Mutating a nanobody against a Streptomyces HIT domain-containing protein

Target, a HIT domain-containing protein from Streptomyces: MCANDYTSDDIGWGILLRRGEAANAYLWRQGQVRGYCVLIHRGAPHVAEPTDLPEADAAAYWRDTLALGRALTAFYEPVKMNYSTLGNVVPHLHSHVCPRYAGESDPAPGGPLPWEVLGGGRQDEAQLLADASALRVLLGDA

Starting nanobody: QVQLVESGGGLVQAGGSLRLSCAASGSLFRVSSRGWYRQAPGKQRELVAAIFRDGKIAYADSVKGRFTLSRDNAKNTVYLQMNSLKPEDTAVYYCNVFKRNSYWGQGTQVTVSS

Backbone model:
């Protein structure tokens, strides 16, 4: 996997939602969490840390993060949004942006999502495409 | 038990109008977000119009100005008023509730003849 694979429109693990100011937003295809998204900075060869960004680019990345968070909030009606910028496995700058739901459907109440719930089989493809269609419309208004 | 009931589809001449209804029953009468999607043969299901939790309404570019989404909270029903219909609007129209567990209606056929 090269740096360009992180920003490709043709990514097997995710559906492109928006090419933003500084980053691309993708809807994750796998796991147990509907609406799980990944925001990937477009820097090439790469940027590893958000603190390495010039101030204007960092602001643009954060605006992209907020636009994605607003769309997910409006569409999925979560009880809380989670925003995680990690990088322990893939060092290129990216952020996990995902809705958390109440009650019966929260796989890790009170804590961060365990990595296991992001793996496994693919989510229903027809539902993923329908969600992506709506999220693209919401993100077009951002 | 949750059920979405769609109605209002049919055959109409180009330039005509239809009004689709999506009534929710059971524990869904307080659902904030709902939308209409459509699927033509051989194509992916796409958003047509949606009302979201914050009250904003979004339309696909292809239907802006021609379709109007509205909600009647007392009847727990969402309406799609479709004016100036074109043959390209021919599709099965589906209502969907936007929640963690997706709820779909059965679909209603809209056929626009020239």

The site on the target includes helical residues, among them Ala74, Phe75, Tyr76 and a stretch from Leu129 to Leu138, together with loop residues such as Arg34, Glu77, Tyr101 and Ser105. The nanobody meets it with both its CDR loops and its framework. Numbering runs sequentially along each chain and follows no antibody scheme.

All structures and binding effects here are computed predictions, not experimental measurements. Each mutant is built on and compared with the current lead, the best design so far, which at first is the starting nanobody. Mutations are always in the binder.

1. S32R replaces Ser32 in CDR1, which only grazes the target's Glu77. Is the predicted effect on affinity enhancing, neutral or detrimental? Neutral, and the current lead stays. The arginine cannot be placed reliably, so there is no evidence that it pairs with the nearby acid.

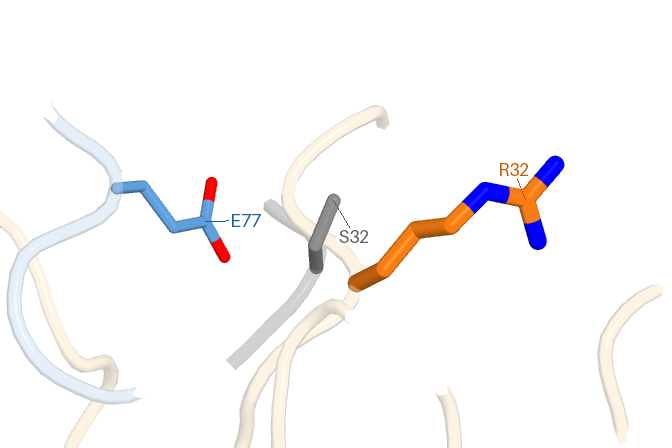
S32R beside the target's Glu77, with the old side chain in gray, the new one in orange and target residues in blue. Throughout, dashed lines are the polar contacts of just the one model drawn; the discussion ignores those that don't recur across predictions.

2. R100P alters CDR3, where Arg100 makes a backbone hydrogen bond to the target's Arg34, rests against Tyr101 and Ser105, and hydrogen-bonds to that serine. Might this mutant be expected to bind more poorly? Yes, poorer binding is expected, and Arg100 stays. No dependable pose emerges, but proline lacks both the long side chain and the backbone NH, and either loss could matter.

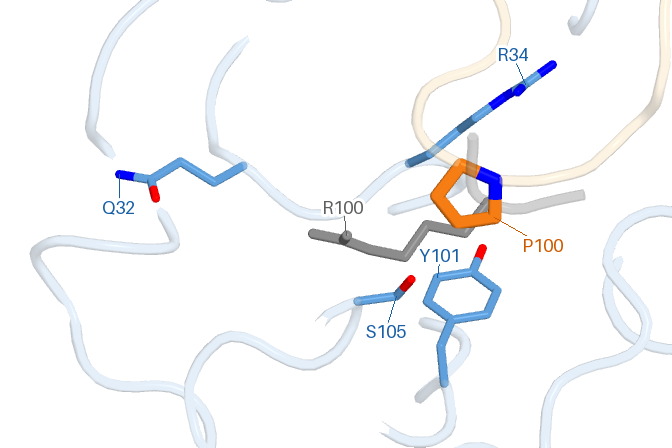
R100P with the target's Gln32, Arg34, Tyr101 and Ser105.

3. S33P+I57T changes Ser33 in CDR1, which hydrogen-bonds to the target's Glu77, and Ile57 in CDR2, which has no lasting target contact. Does the pair compromise binding? It doesn't; it greatly strengthens predicted binding, and this mutant becomes the current lead. Pro33 lies against Glu77, the binder's Arg53 gains a salt bridge to the same glutamate, and Thr57 finds no steady partner. Proline may stiffen the loop or free the carboxylate for Arg53, though neither mutation can take the credit alone.

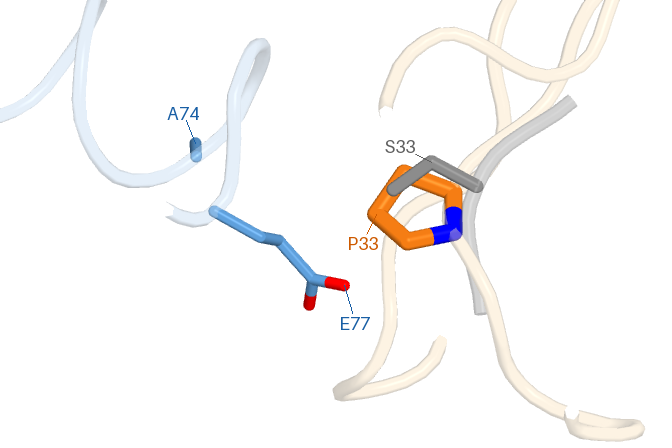
S33P with the target's Ala74 and Glu77.

4. Y59R+N101Q changes Tyr59 in CDR2, which brushes the target's Val137 and Asp141, and Asn101 in CDR3, which brushes Arg34. Can the pair be regarded as beneficial? No, it is predicted to be strongly detrimental and is dropped. Arg59 and Gln101 remain marginal at the interface. The binder's Phe52 gains contact with the target's Phe75, but the Arg53 salt bridge disappears, an indirect loss that may explain the decline.

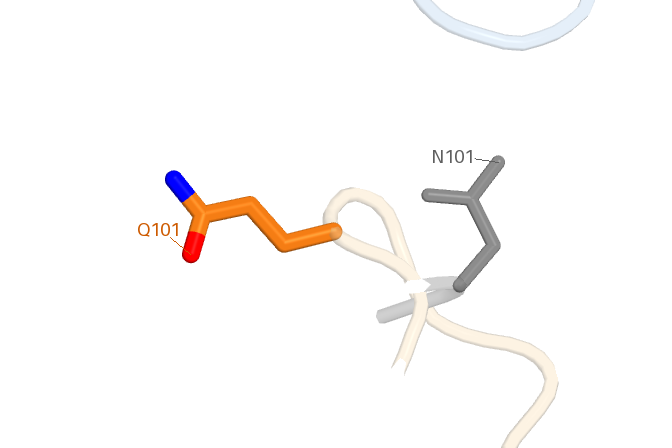
N101Q, with the earlier binder laid onto the new pose and no target residue near enough to draw.

5. R53W puts tryptophan in place of the CDR2 arginine that forms the salt bridge with the target's Glu77. Is binding preserved, improved or reduced? Sharply reduced in the prediction, so Arg53 stays. The new pose is uncertain, but a neutral, bulky ring cannot replace a charge pair, which suggests that the bridge matters.

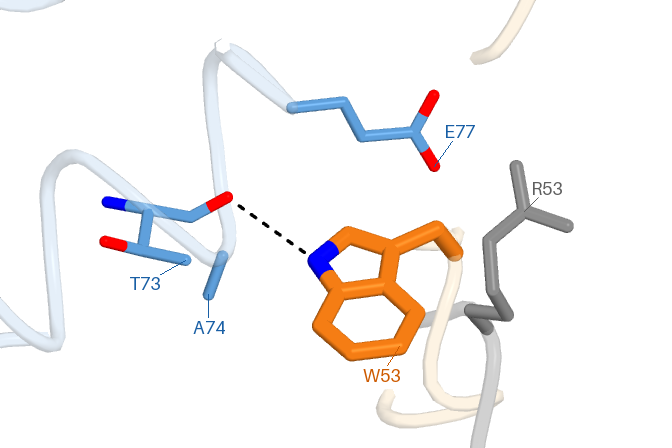
R53W with the target's Thr73, Ala74 and Glu77.

6. F98I replaces Phe98 in CDR3, which sits against the target's Phe75. Does the mutant lose or gain affinity relative to the current lead? It loses a great deal of predicted affinity and is set aside. There is no trustworthy pose to inspect. Isoleucine is also nonpolar, so this position probably needs the shape of the phenyl ring as well as its hydrophobicity.

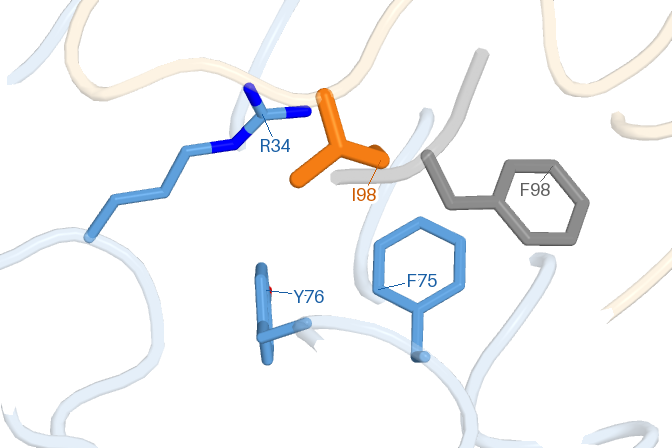
F98I with the target's Arg34, Phe75 and Tyr76.

7. F98Y+R100K adds a hydroxyl to the ring that meets the target's Phe75 and swaps Arg100, now only skimming the target's Arg34, for lysine. Is the effect enhancing, neutral or detrimental? Highly detrimental, as modelled, and neither mutation is kept. Neither new side chain can be located with confidence. Burying a hydroxyl could be costly, but the lysine may share the blame. Even conservative substitutions can be disruptive.

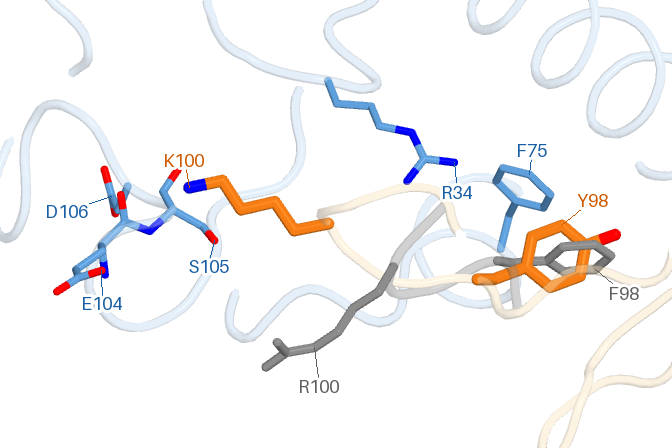
F98Y+R100K laid onto the earlier design's pose, with the target's Arg34, Phe75, Glu104, Ser105 and Asp106.

8. F52L trims Phe52 in CDR2, which presses on the target's Ala74 and Leu138. Might this mutant be expected to bind more poorly? No; it is predicted to bind better and becomes the current lead. Leu52 keeps the Ala74 contact, and the binder's Ala58 settles against the target's Asp141. Framework residues Tyr37 and Trp104 lose their hydrogen bonds to the target's Ala130 backbone and Gln127, respectively. Leucine may fit the space more easily, although these mixed changes do not clearly explain the gain.

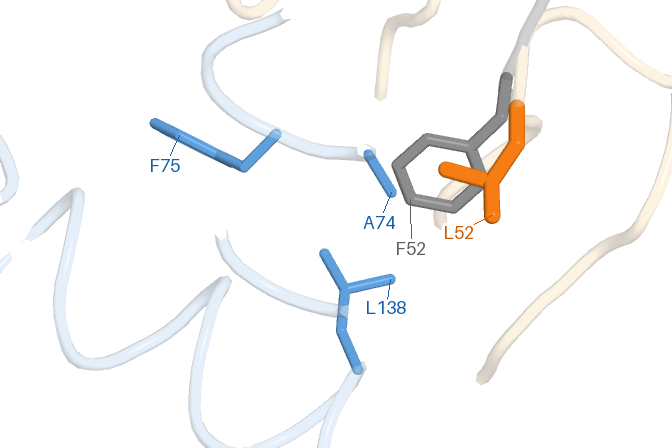
F52L with the target's Ala74, Phe75 and Leu138.

9. A58T+F98L changes Ala58 in CDR2, which touches the target's Asp141, and Phe98, the partner of the target's Phe75. Does the pair compromise binding? Yes, predicted binding is severely compromised, and the current lead stands. Thr58 meets the target's Leu138 and hydrogen-bonds to Asp141, while the binder's Leu98 and Lys99 both contact Phe75. Losing the aromatic ring may outweigh the added contacts, though the two mutations are not tested separately.

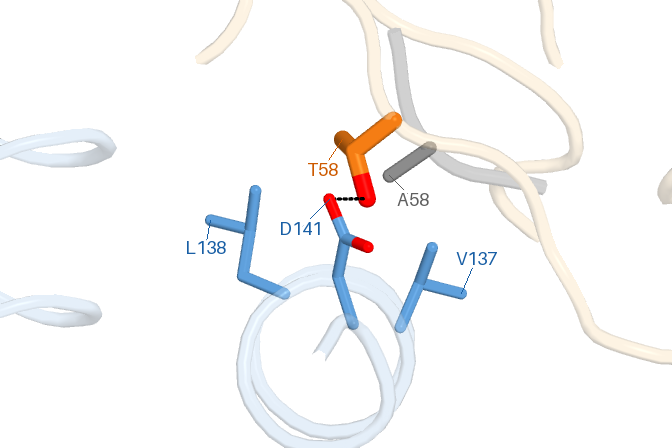
A58T with the target's Val137, Leu138 and Asp141.

10. L52F+F98N restores phenylalanine where Leu52 meets the target's Ala74 and puts a polar amide where Phe98 meets Phe75. Is binding preserved, improved or reduced? Computed binding is greatly reduced, and the pair is discarded. Phe52 leans on the target's Leu138, and Asn98 touches Phe75 and hydrogen-bonds to Arg34. The binder's Lys99 gains a salt bridge to Glu77 and its Arg100 reaches the target's Tyr101 and Ser105, while Ala58 leaves Asp141. These new contacts apparently cannot offset undoing F52L and removing the ring at 98.

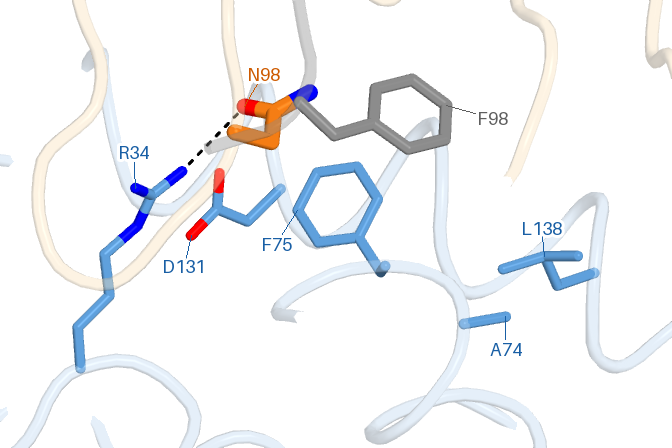
F98N with the target's Arg34, Ala74, Phe75, Asp131 and Leu138.

11. P33D places aspartate where Pro33 rests on the target's Glu77. Does the mutant lose or gain affinity? It is predicted to lose heavily, so Pro33 stays. Asp33 brings its negative charge close to that of Glu77, making repulsion a likely cause. The binder's Leu52 also loses contact with the target's Ala74, although Arg100 picks up the target's Tyr101.

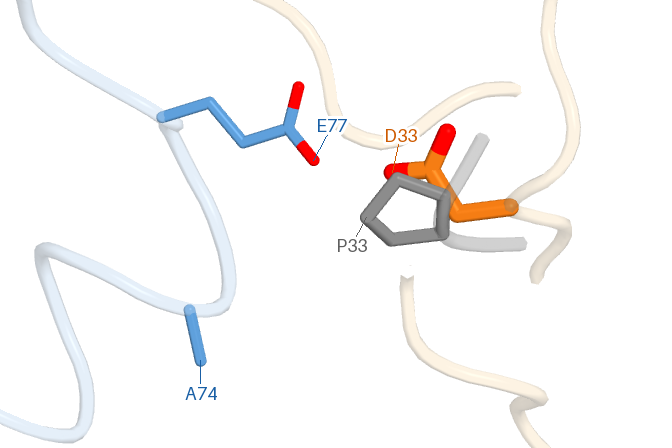
P33D with the target's Ala74 and Glu77.

12. T57A shortens Thr57, which makes only glancing contact with the target's Asp141. Is the effect enhancing, neutral or detrimental? Strongly detrimental in the prediction, and Thr57 is retained. Ala57 has no persistent target contact, and the contacts do not account for so large a loss. Threonine may help to support the shape of CDR2.

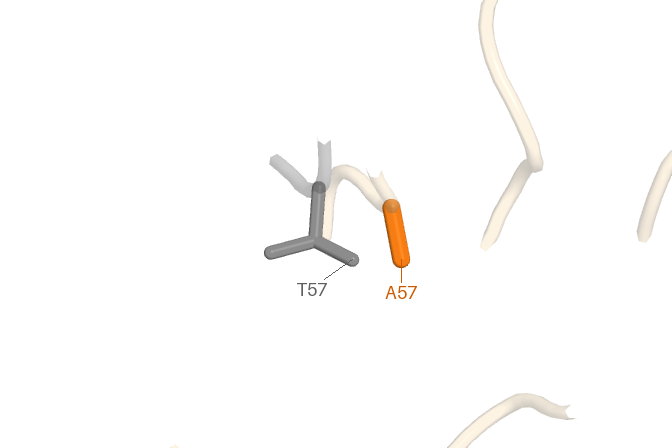
T57A, with no target residue near enough to draw.

13. F98L+R100Y changes Phe98, set against the target's Phe75, and Arg100, in faint contact with the target's Arg34. Might this mutant be expected to bind more poorly? Yes, far poorer binding is expected, and it is not carried forward. Leu98 still reaches Phe75, while Tyr100 finds no stable partner. Both mutants carrying F98L fare badly, which casts suspicion on leucine here without isolating its effect.

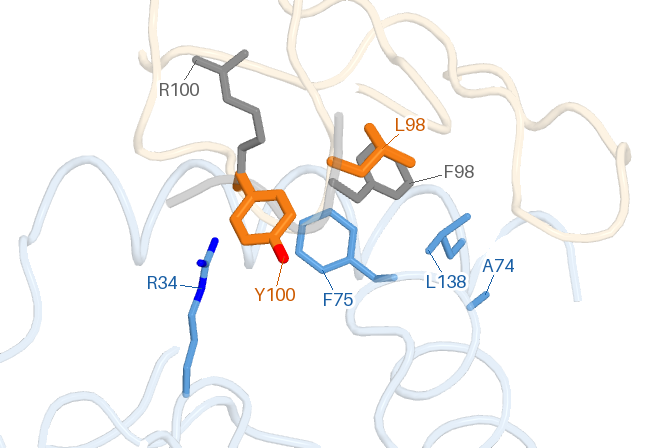
F98L+R100Y with the target's Arg34, Ala74, Phe75 and Leu138.

14. L52I exchanges Leu52, which lies against the target's Ala74, for its isomer. Does this compromise binding? Yes, modelled binding is badly compromised, and Leu52 stays. Ile52 still touches Ala74, so the contacts offer no explanation. Leucine and phenylalanine both branch farther from the backbone, and isoleucine's branch at the beta carbon may suit this position less well.

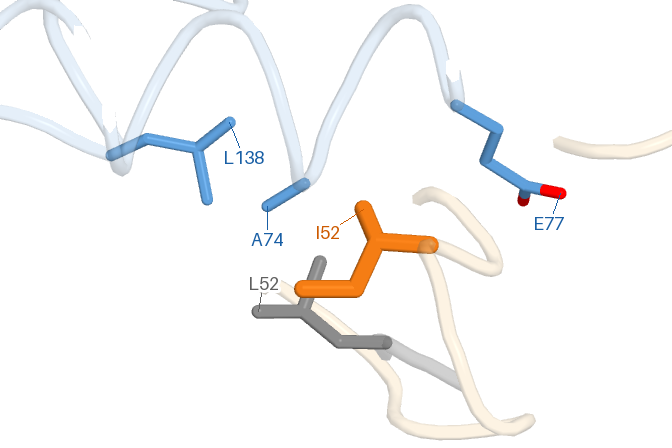
L52I with the target's Ala74, Glu77 and Leu138.

15. K99G removes the side chain of Lys99 in CDR3, which rests on the target's Tyr76. Can it be regarded as beneficial? Yes, it is predicted to be beneficial, and this mutant becomes the current lead. The Gly99 backbone hydrogen-bonds to the target's Arg34 and to the backbone of Phe75. The binder's Arg100 gains a main-chain hydrogen bond with the Tyr76 backbone and contact with the target's Tyr101, and framework Tyr37 recovers its bond to Ala130. Glycine's small size and flexibility probably let the two backbones pair.

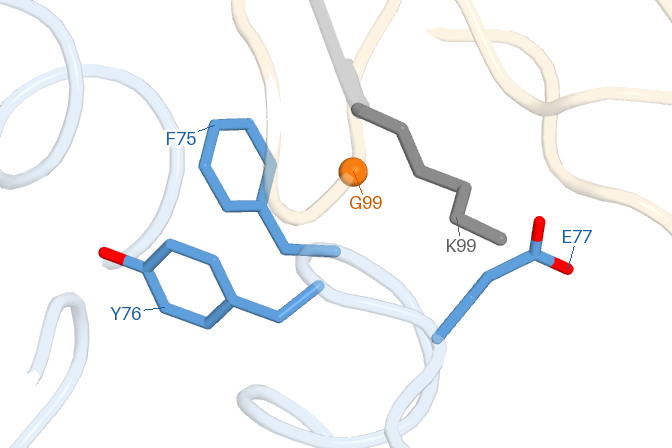
K99G with the target's Phe75, Tyr76 and Glu77.

16. A58E+S102G changes Ala58, now just brushing the target's Val137 and Leu138, and Ser102 in CDR3, which grazes Arg34. Is binding preserved, improved or reduced? Preserved, according to the prediction, and the current lead is unchanged. Glu58 lies along Leu138, and Gly102 remains at the fringe of Arg34. Both positions may tolerate these changes, or their effects may cancel.

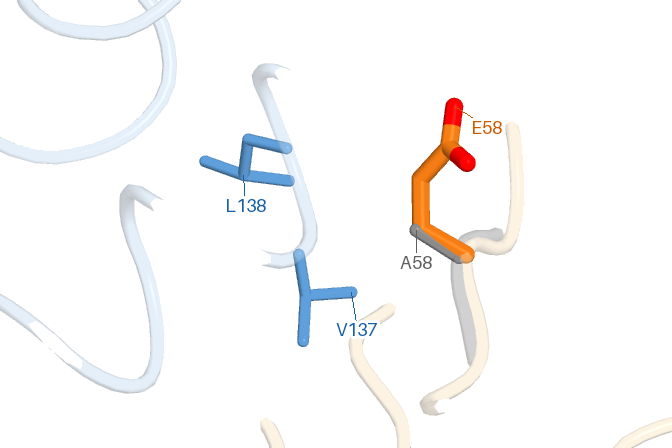
A58E with the target's Val137 and Leu138.

17. L52R+S102K puts positive charges at Leu52, which now sits against the target's Ala74 and Leu138, and at Ser102, which lightly touches Arg34. Does the mutant lose or gain affinity? It loses much predicted affinity and is dropped. Arg52 hardly reaches Ala74, and Lys102 only skims the target's Arg34 and Gln127. The binder's Tyr37 and Arg100 lose their hydrogen bonds to the Ala130 and Tyr76 backbones. A charge on a nonpolar patch is a plausible cause, though S102K may contribute.

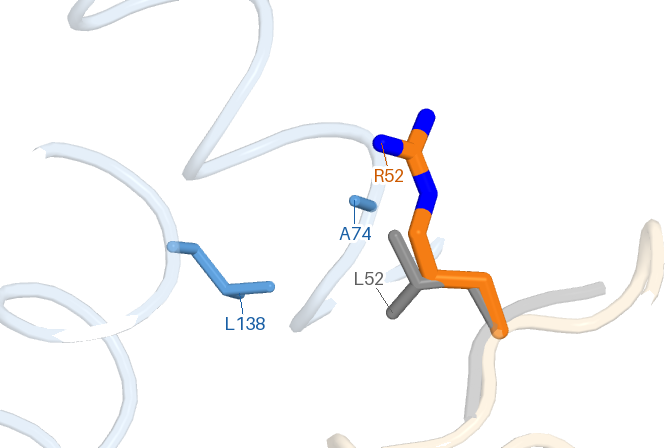
L52R with the target's Ala74 and Leu138.

The best design overall is mutant 15, which carries S33P+F52L+I57T+K99G. It is predicted to bind far better than the starting nanobody, and its interface is modelled with confidence.

Final nanobody: QVQLVESGGGLVQAGGSLRLSCAASGSLFRVSPRGWYRQAPGKQRELVAAILRDGKTAYADSVKGRFTLSRDNAKNTVYLQMNSLKPEDTAVYYCNVFGRNSYWGQGTQVTVSS

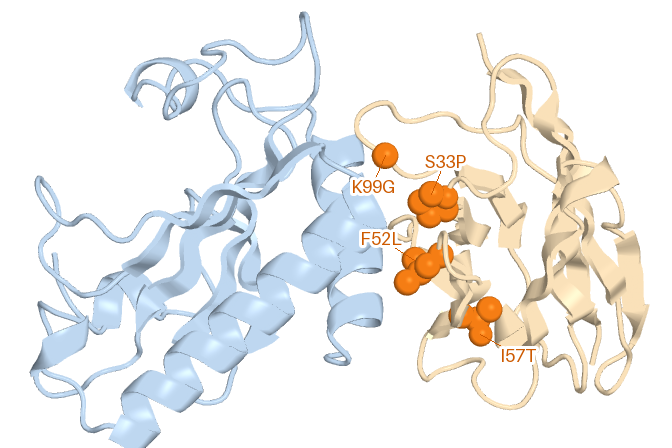
The whole final complex, with the target in pale blue, the binder in pale orange and side chains that differ from the start as orange spheres.

The predictions favor a binder that closely fits the target's stretch from Ala74 to Glu77. On the binder, that means proline at 33 against Glu77, arginine at 53 for the salt bridge, leucine at 52 on the nonpolar patch of Ala74 and Leu138, and phenylalanine at 98 against Phe75. Glycine at 99, followed by Arg100, suits backbone pairing with the target's Phe75 and Tyr76 and hydrogen bonding to Arg34. Threonine is favored over alanine at 57 despite having little direct contact. Framework residues Tyr37, Gln44, Leu47 and Trp104 cover the target's helix from Leu129 to Val137, though no mutant tests them.

The predictions disfavor an acid at 33, tryptophan at 53, isoleucine or probably a charge at 52, and proline at 100. Every mutant lacking Phe98 fares far worse, although only F98I is tested alone. Extra contacts are no guarantee of better predicted binding: this site appears to reward side-chain shape, complementary charge at Glu77 and room for the backbones to meet.